# A nanobody against a coral TRAF2-like protein

The target was the TNF receptor-associated factor 2-like protein of Paramuricea clavata, possibly just one domain of it: MCAKLYMNGDGFGKGSHLSLFFVVMKGDYDALQTWPLQKKITMMLLDQGNGDHMIDAFNSDPQSSSFQRPKSDMNIASGSPLFMPLGSLNNRQYIKDDVMFIKIIVD

The starting binder was a 116-residue nanobody (VHH): QVQLQESGGGLVQPGGSLRLSCAASGDFLSINYVGWYRQSPGKQRELVATILDGDRTQHVYSVKGRFTISRENAKNAWYLQMNSLKPEDTGVYYCHAQLLDRRESWGQGTQVTVSS

The predicted pose of the binder on its target:
């Protein structure tokens, strides 16, 4: 798997929001997995101050091509075009010393 | 090609409700995401709400809790339920589709006017 982060947004979020997406990637053990994926995806932008992280979570949609067994290196991304408004980046210490942290939890 | 047609706009008093509809025709199975935009007089077009895979929805803060985007697969239609309308919600509302190949399609718009 991988994550795609768009600092100036993507799709509906372009120019207004930070966009964050989860991508299923082809793997050596795909034949041993149950498809489509039925997992909870939690995506976090960490607050490096008081721990008030930006969190979005969703269950994978079994009807979506994003969660089918990959036919190519990467599936179509699934996630949050409106993960966080760009104007909200200064509300917490999401960026500290030019570093930010993204955490992805797949259950 | 995908064609989008909005309907359901009109004049409503503050605090009132409207339901906008967006009907798709043509190659509508290629639609990935749908969103509603609005353009107030003298302002740029802005996103209002979007519906994603798994019928997940996102709304901009100014309409969160008041507007609800939804989908009806049997009719190839999307809706924006607008409650607790305010004068600042006045504008032309556009249905917008992002296709699986990332191309975009826009409707022609429907006017919403919230006035005493």
């Amino acid at each position: 798997m991988c994550a795609k982060l768009y600092m100036n947004g993507d799709g509906f979020g372009k120019g207004s929001h930070l966009s964050l997406f989860f991508v299923v990637m082809k793997g050596d053990y795909d034949a041993l997995q149950t498809w489509p994926l039925q997992k909870k995806i939690t995506m976090m932008l960490l607050d490096q101050g008081n721990g008030d992280h930006m969190i979005d979570a969703f269950n994978s949609d079994p009807q979506s091509s994003s969660f089918q067994r990959p036919k190519s290196d990467m599936n179509i991304a699934s996630g949050s075009p409106l993960f966080m408004p760009l104007g909200s980046l200064n509300n917490r210490q999401y960026i500290k010393d030019d570093v930010m942290f993204i955490k992805i939890i797949v259950d | 090609q995908v064609q989008l047609q909005e309907s359901g706009g009109g004049l409503v008093q503050p605090g009132g409700s409207l339901r906008l509809s967006c009907a798709a025709s043509g190659d509508f199975l290629s639609i990935n995401y749908v969103g509603w935009y609005r353009q107030s007089p003298g302002k740029q077009r802005e996103l209002v709400a979007t519906i994603l895979d798994g019928d997940r929805t996102q709304h901009v803060y100014s309409v969160k809790g008041r507007f609800t985007i939804s989908r009806e697969n049997a009719k190839n239609a999307w809706y924006l339920q607008m409650n607790s309308l305010k004068p600042e919600d006045t504008g032309v509302y556009y249905c917008h589709a992002q296709l699986l190949d990332r191309r975009e399609s826009w409707g022609q718009g429907t006017q919403v006017t919230v006035s005493s």

The site lay mostly in loops. On the target it included Asp10 to Phe12, Asp61 and nearby serines, and the stretch from Ile76 to Leu82, with strands contributing residues such as Phe21, Asp56 and Phe58. The nanobody approached it with its CDR loops and part of its framework.

All structures and outcomes here were computed from models of the interface, not measured. Each trial made one edit to the reference, meaning the best design up to that point. Edits always refer to the nanobody, which is numbered sequentially along its chain rather than by an antibody scheme.

## The Ser78 loop, the Phe12 patch and Ile76

Under D53S, in CDR2, predicted affinity for the target fell sharply. The binder's Asp53 had formed a hydrogen bond with target Ser78. Serine is shorter and uncharged, so it may have been unable to stand in, but the variant's placement was too uncertain to read its contacts.

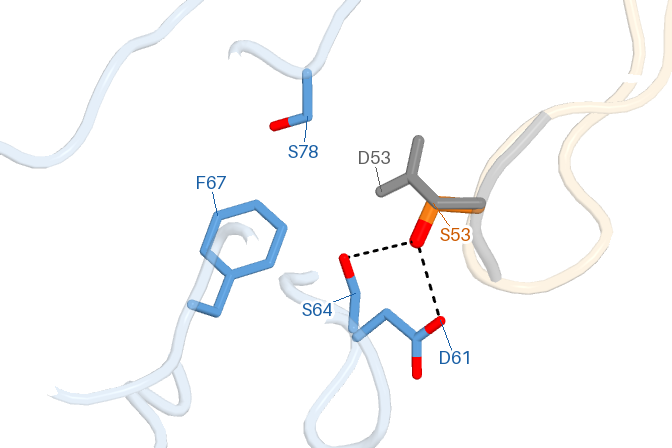
D53S beside target Asp61, Ser64, Phe67 and Ser78, with the old side chain in gray, the new one in orange and target residues in blue. Each close-up shows one of several predicted models, with close polar atoms joined by dashes; the text follows the consensus of the predictions, so the two can differ.

The predicted affinity conferred by H96K, in CDR3, exceeded that of the reference. Histidine and lysine both lay against target Phe12, and the binder's Gln98 now joined in. Lysine's flexible carbon chain may have fitted the ring better or made room for its neighbor. H96K was carried forward.

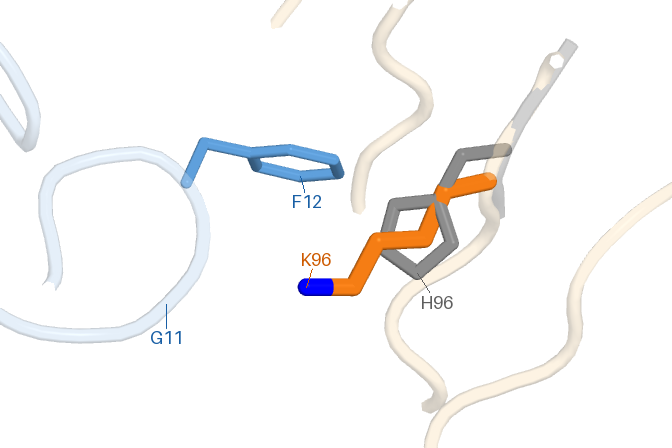
H96K with target Gly11 and Phe12.

Next came L100E, also in CDR3, and the computed verdict was a loss. The binder's Leu100 had rested against target Ile76, whereas glutamate only grazed it. Giving up that hydrophobic contact with nothing in exchange probably explained the drop.

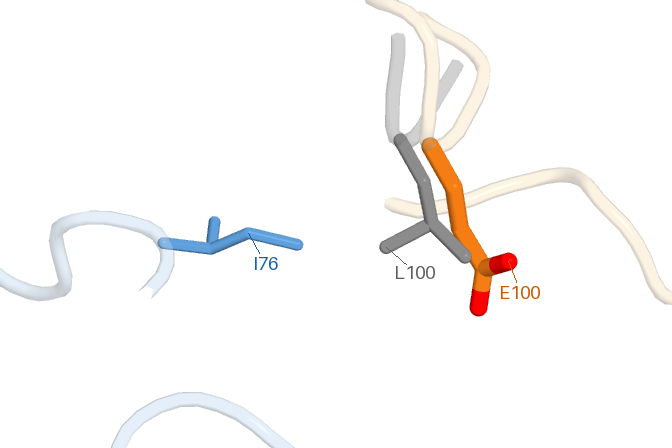
L100E next to target Ile76.

For T50V, in CDR2, modelled binding was stronger than that of the reference. Both side chains touched target Phe12. Valine has nearly the shape of threonine, with a methyl replacing the hydroxyl, so the benefit plausibly came from putting a nonpolar surface against the aromatic ring. T50V joined H96K in the reference.

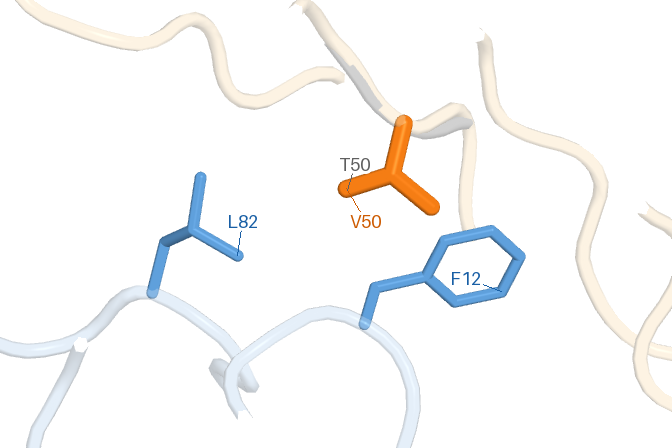
T50V with target Phe12 and Leu82.

## CDR2 between Phe58, Asp61 and Ser78

Judged against the reference, the D53N variant's predicted hold was far looser. The binder's Asn53 met target Asp61 and hydrogen-bonded to Ser64 instead of Ser78, while its Arg56 also lost a bond to Ser78. Asparagine is close to aspartate in size, which suggests that the charged carboxylate organized this corner.

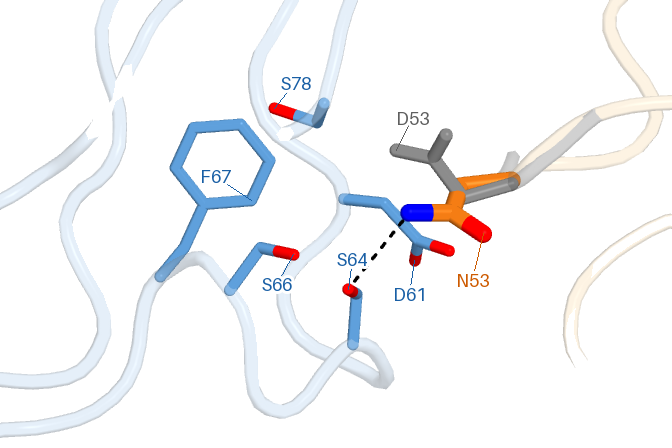
D53N among target Asp61, Ser64, Phe67 and Ser78.

With R56F, expected affinity dropped steeply. The binder's Arg56 had lain against target Phe58 while hydrogen-bonding to Ser78 and the Gly79 backbone. A phenylalanine side chain cannot make such bonds, a likely cause, although the model gave no reliable arrangement for this complex.

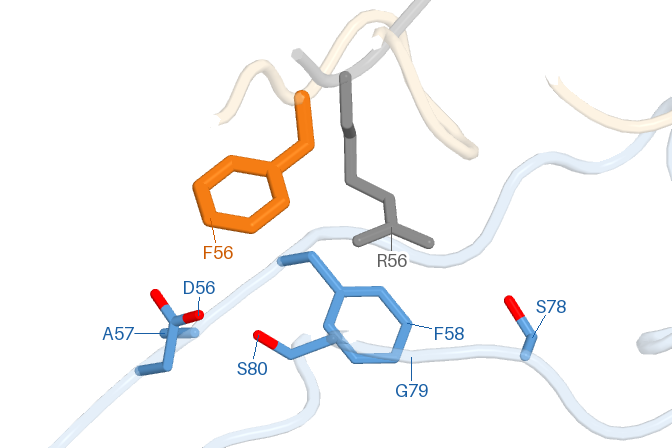
R56F near target Phe58, Ser78 and Gly79.

The computed affinity of G54R trailed the reference by a wide margin. The binder's Arg54 kept glycine's backbone hydrogen bond to target Asp61, and added contact with Asn59 and a bond to the Ser60 backbone. However, the binder's Asp53 and Arg56 both let go of Ser78, and Asp53 sat close to the like charge of Asp61. The loop may have depended on a backbone shape that glycine adopts most easily.

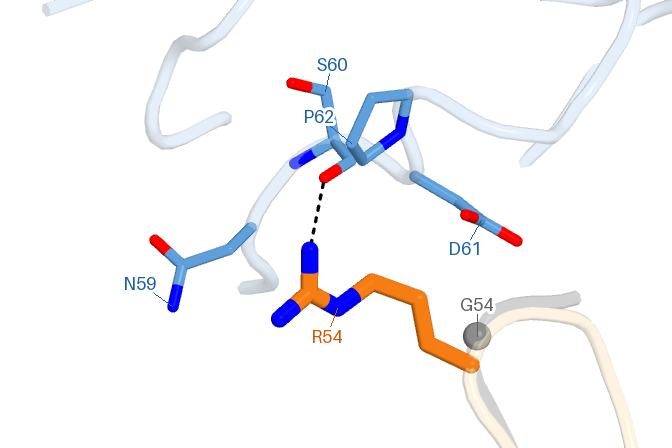
G54R alongside target Asn59, Ser60, Asp61 and Pro62.

## CDR1 and the Ile76 edge

Y33W, in CDR1, came out as a predicted gain. The binder's Tyr33 had leaned on target Phe12, and tryptophan kept that contact while reaching Phe21 and Pro81. Its larger ring system seemed to fill a hydrophobic space that tyrosine had left partly open. The reference now carried Y33W/T50V/H96K.

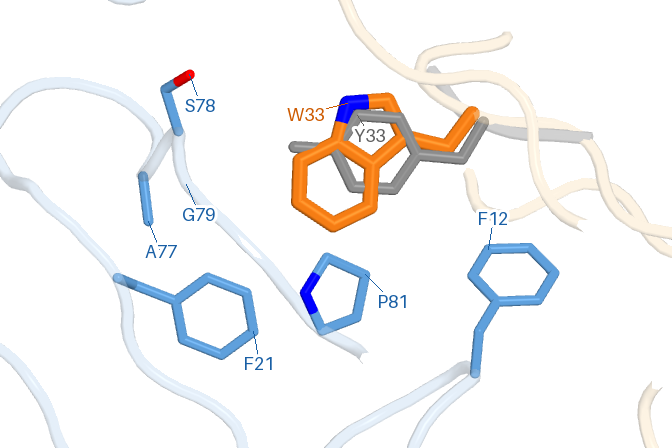
Y33W among target Phe12, Phe21 and Pro81.

When L100E was tried on this newer reference, modelled binding was on par with it. This time the binder's glutamate stayed against target Ile76 and hydrogen-bonded to Ser65, which may have made up for losing leucine. The same edit can thus fare differently in different backgrounds. Leu100 stayed.

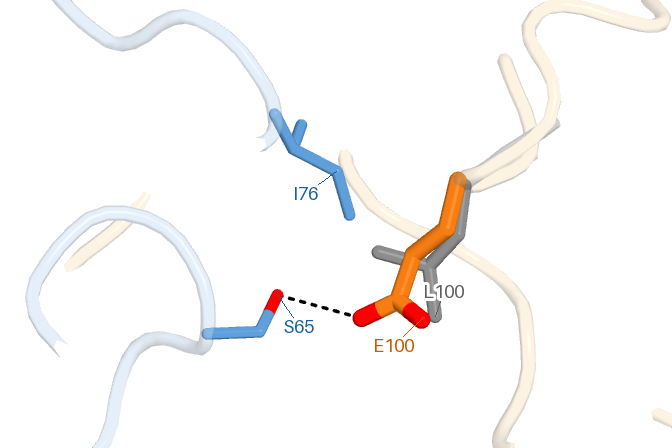
L100E with target Ser65 and Ile76.

The N32H variant's predicted hold was neither firmer nor looser than the reference's. The binder's Asn32, in CDR1, had only brushed target Ile76. Histidine made fuller contact, and the neighboring Trp33 now touched target Ser78. These additions apparently counted for little, and the edit was not kept.

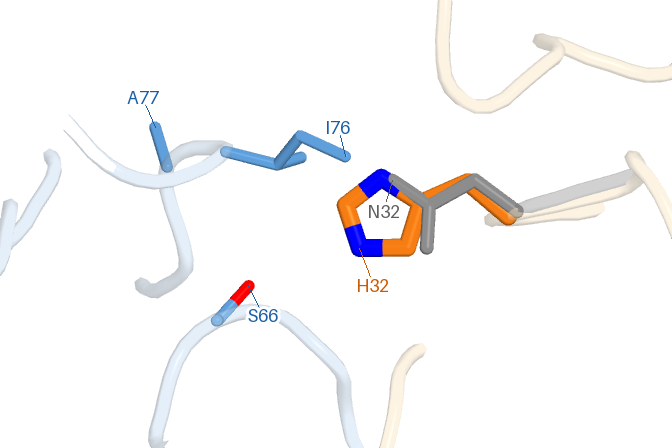
N32H near target Ser66, Ile76 and Ala77.

## CDR2 contacts and the far end of CDR3

Under Q58L, in CDR2, computed affinity went down a long way. The binder's Gln58 had nestled against target Ser80 and Leu82, hydrogen-bonding to the serine and to the leucine's backbone. The new leucine touched Pro81 and Leu82 but could make neither bond. Despite its hydrophobic neighbors, this spot seemed to need a polar tip.

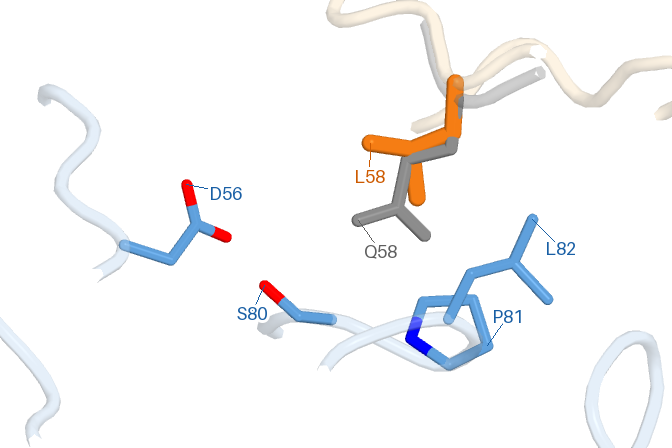
Q58L beside target Ser80, Pro81 and Leu82.

The predicted affinity conferred by R103S roughly equalled that of the reference. Neither arginine nor serine at this CDR3 position touched the target consistently, so there was probably little to gain or lose. Arg103 remained.

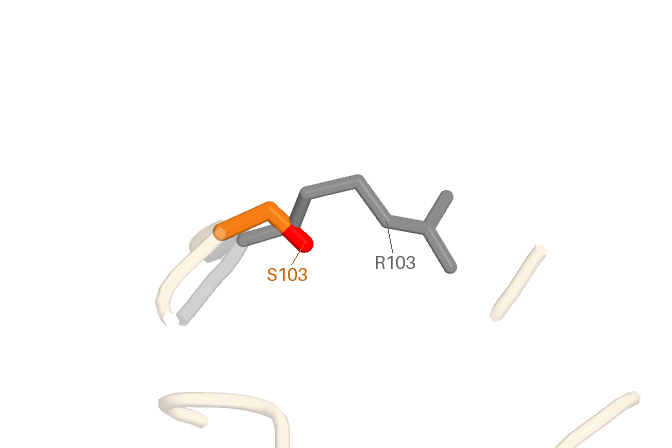
R103S, with no target residue close enough to draw.

For G54D, back in CDR2, the computed verdict was a heavy loss. The binder's Asp54 lay against target Asp61 without glycine's backbone bond. Its Asp53 switched from target Ser78 to Ser64, and its Arg56 lost Ser78 too. Neighboring negative charges may have hurt, but arginine had also fared badly, pointing to the loss of glycine itself.

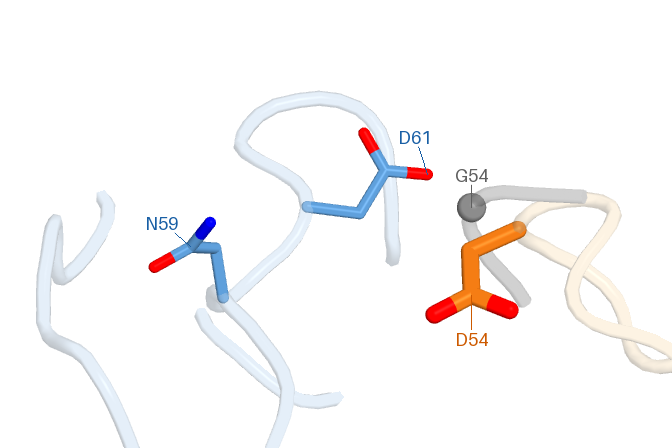
G54D with target Asn59 and Asp61.

Modelled binding of the E104G variant was level with the reference. The binder's Glu104, in CDR3, had made only glancing contact with target Gly11, and glycine made no lasting contact at all. The side chain appeared to contribute little, and the reference was unchanged.

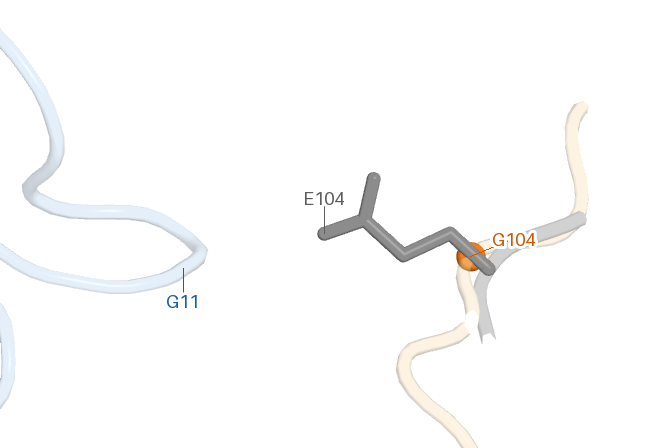
E104G near target Gly11.

## Around Asp61, Ile76 and Phe58

Compared with the reference, D53I had a much looser predicted hold. Isoleucine sat against target Asp61 and Ser64, with no way to hydrogen-bond to Ser78. The binder's Arg56 also lost Ser78 and formed a salt bridge with target Asp56. As with asparagine, removing the carboxylate seemed to disturb a shared network, and the new ion pair did not compensate.

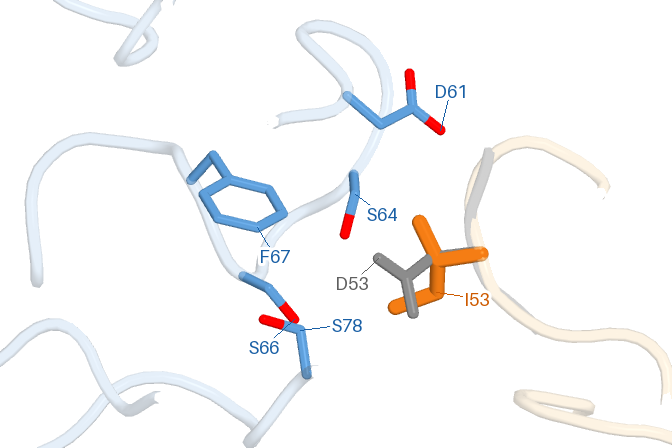
D53I among target Asp61, Ser64, Phe67 and Ser78.

Under G54F, expected affinity fell markedly. Phenylalanine kept the backbone bond to target Asp61 and spread over Asn59 and Pro62, while the binder's Trp33 picked up target Ser78. These contacts do not explain the drop. With positive, negative and aromatic replacements all faring poorly, a need for glycine's backbone freedom was the simplest inference.

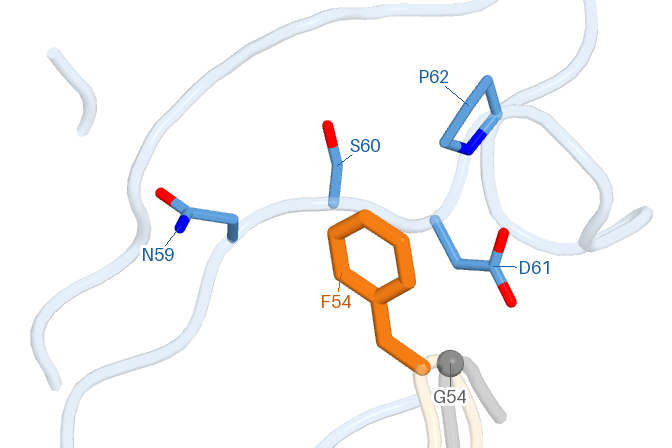
G54F alongside target Asn59, Asp61 and Pro62.

The computed affinity of L100M matched that of the reference. Methionine lay against target Ile76 as leucine had, so one medium-sized hydrophobic side chain apparently served as well as another. The binder kept Leu100.

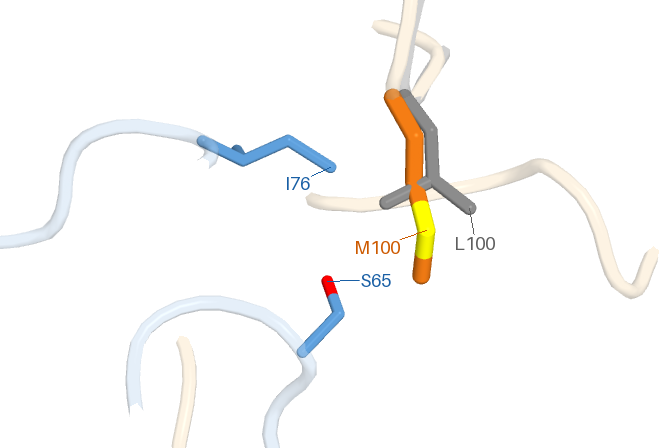
L100M with target Ser65 and Ile76.

R56Y registered as a large predicted loss. Tyrosine retained contact with target Phe58 and hydrogen-bonded to target Asp56, as the binder's Gln58 now did too, and the binder's Trp33 touched Ser78. But arginine's bonds to target Ser78 and Gly79 were gone, and bonds made elsewhere seemed to be no substitute.

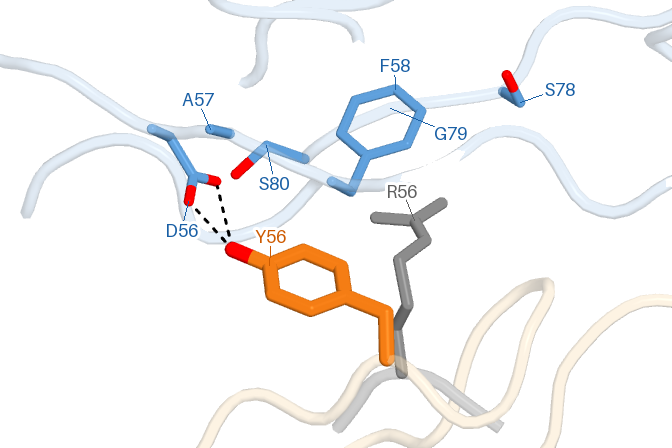
R56Y near target Asp56, Phe58, Ser78 and Gly79.

With R56L, modelled binding was far weaker than that of the reference. Leucine still touched target Phe58 but offered nothing to Ser78 or Gly79, and the binder's Asp53 gained a bond to target Ser64. Like the aromatic replacements, it suggested that covering Phe58 was not enough without arginine's hydrogen-bonding head.

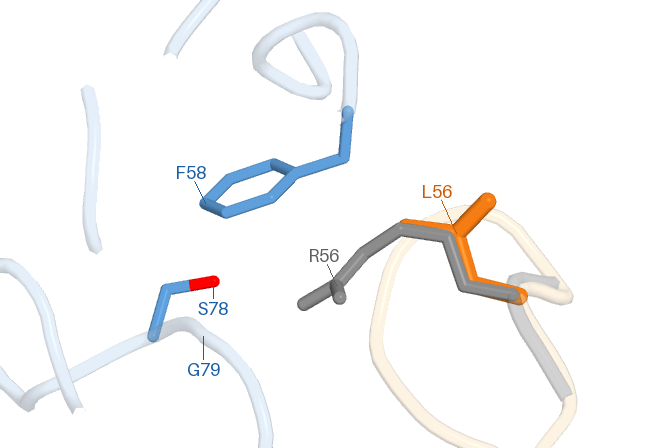
R56L with target Phe58, Ser78 and Gly79.

## What the target wants from a binder

The best design overall was Y33W/T50V/H96K. It was predicted to bind far better than the starting nanobody, with a confidently modelled interface.

Its sequence: QVQLQESGGGLVQPGGSLRLSCAASGDFLSINWVGWYRQSPGKQRELVAVILDGDRTQHVYSVKGRFTISRENAKNAWYLQMNSLKPEDTGVYYCKAQLLDRRESWGQGTQVTVSS

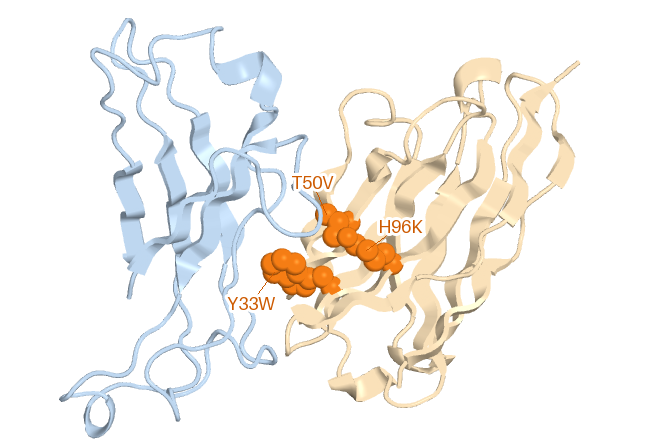
The whole final complex, with the target in pale blue, the binder in pale orange and the side chains that differ from the start as orange spheres.

The predictions favor a close, largely nonpolar fit around target Phe12, where all the retained edits lay. On the binder, that means a large aromatic at 33 that also reaches target Phe21 and Pro81, valine over threonine at 50, and lysine over histidine at 96. The binder's Tyr37, Leu47 and Gln98 completed this patch, its Leu52 met target Pro81, and its Arg102 paired with target Asp10, though none of these was edited.

In CDR2, the predictions favor keeping the original polar arrangement: Asp53 for target Ser78, glycine at 54 beside target Asp61, Arg56 for target Phe58, Ser78 and Gly79, and Gln58 for target Ser80 and Leu82. The binder's edges were more forgiving. Leucine or methionine suited position 100, glutamate there depended on the background, and the edits at 32, 103 and 104 made little difference.

The models argue against adding a side chain at 54, removing the carboxylate at 53, or trading the hydrogen bonds at 56 and 58 for hydrophobic bulk, even when the replacement makes new contacts of its own.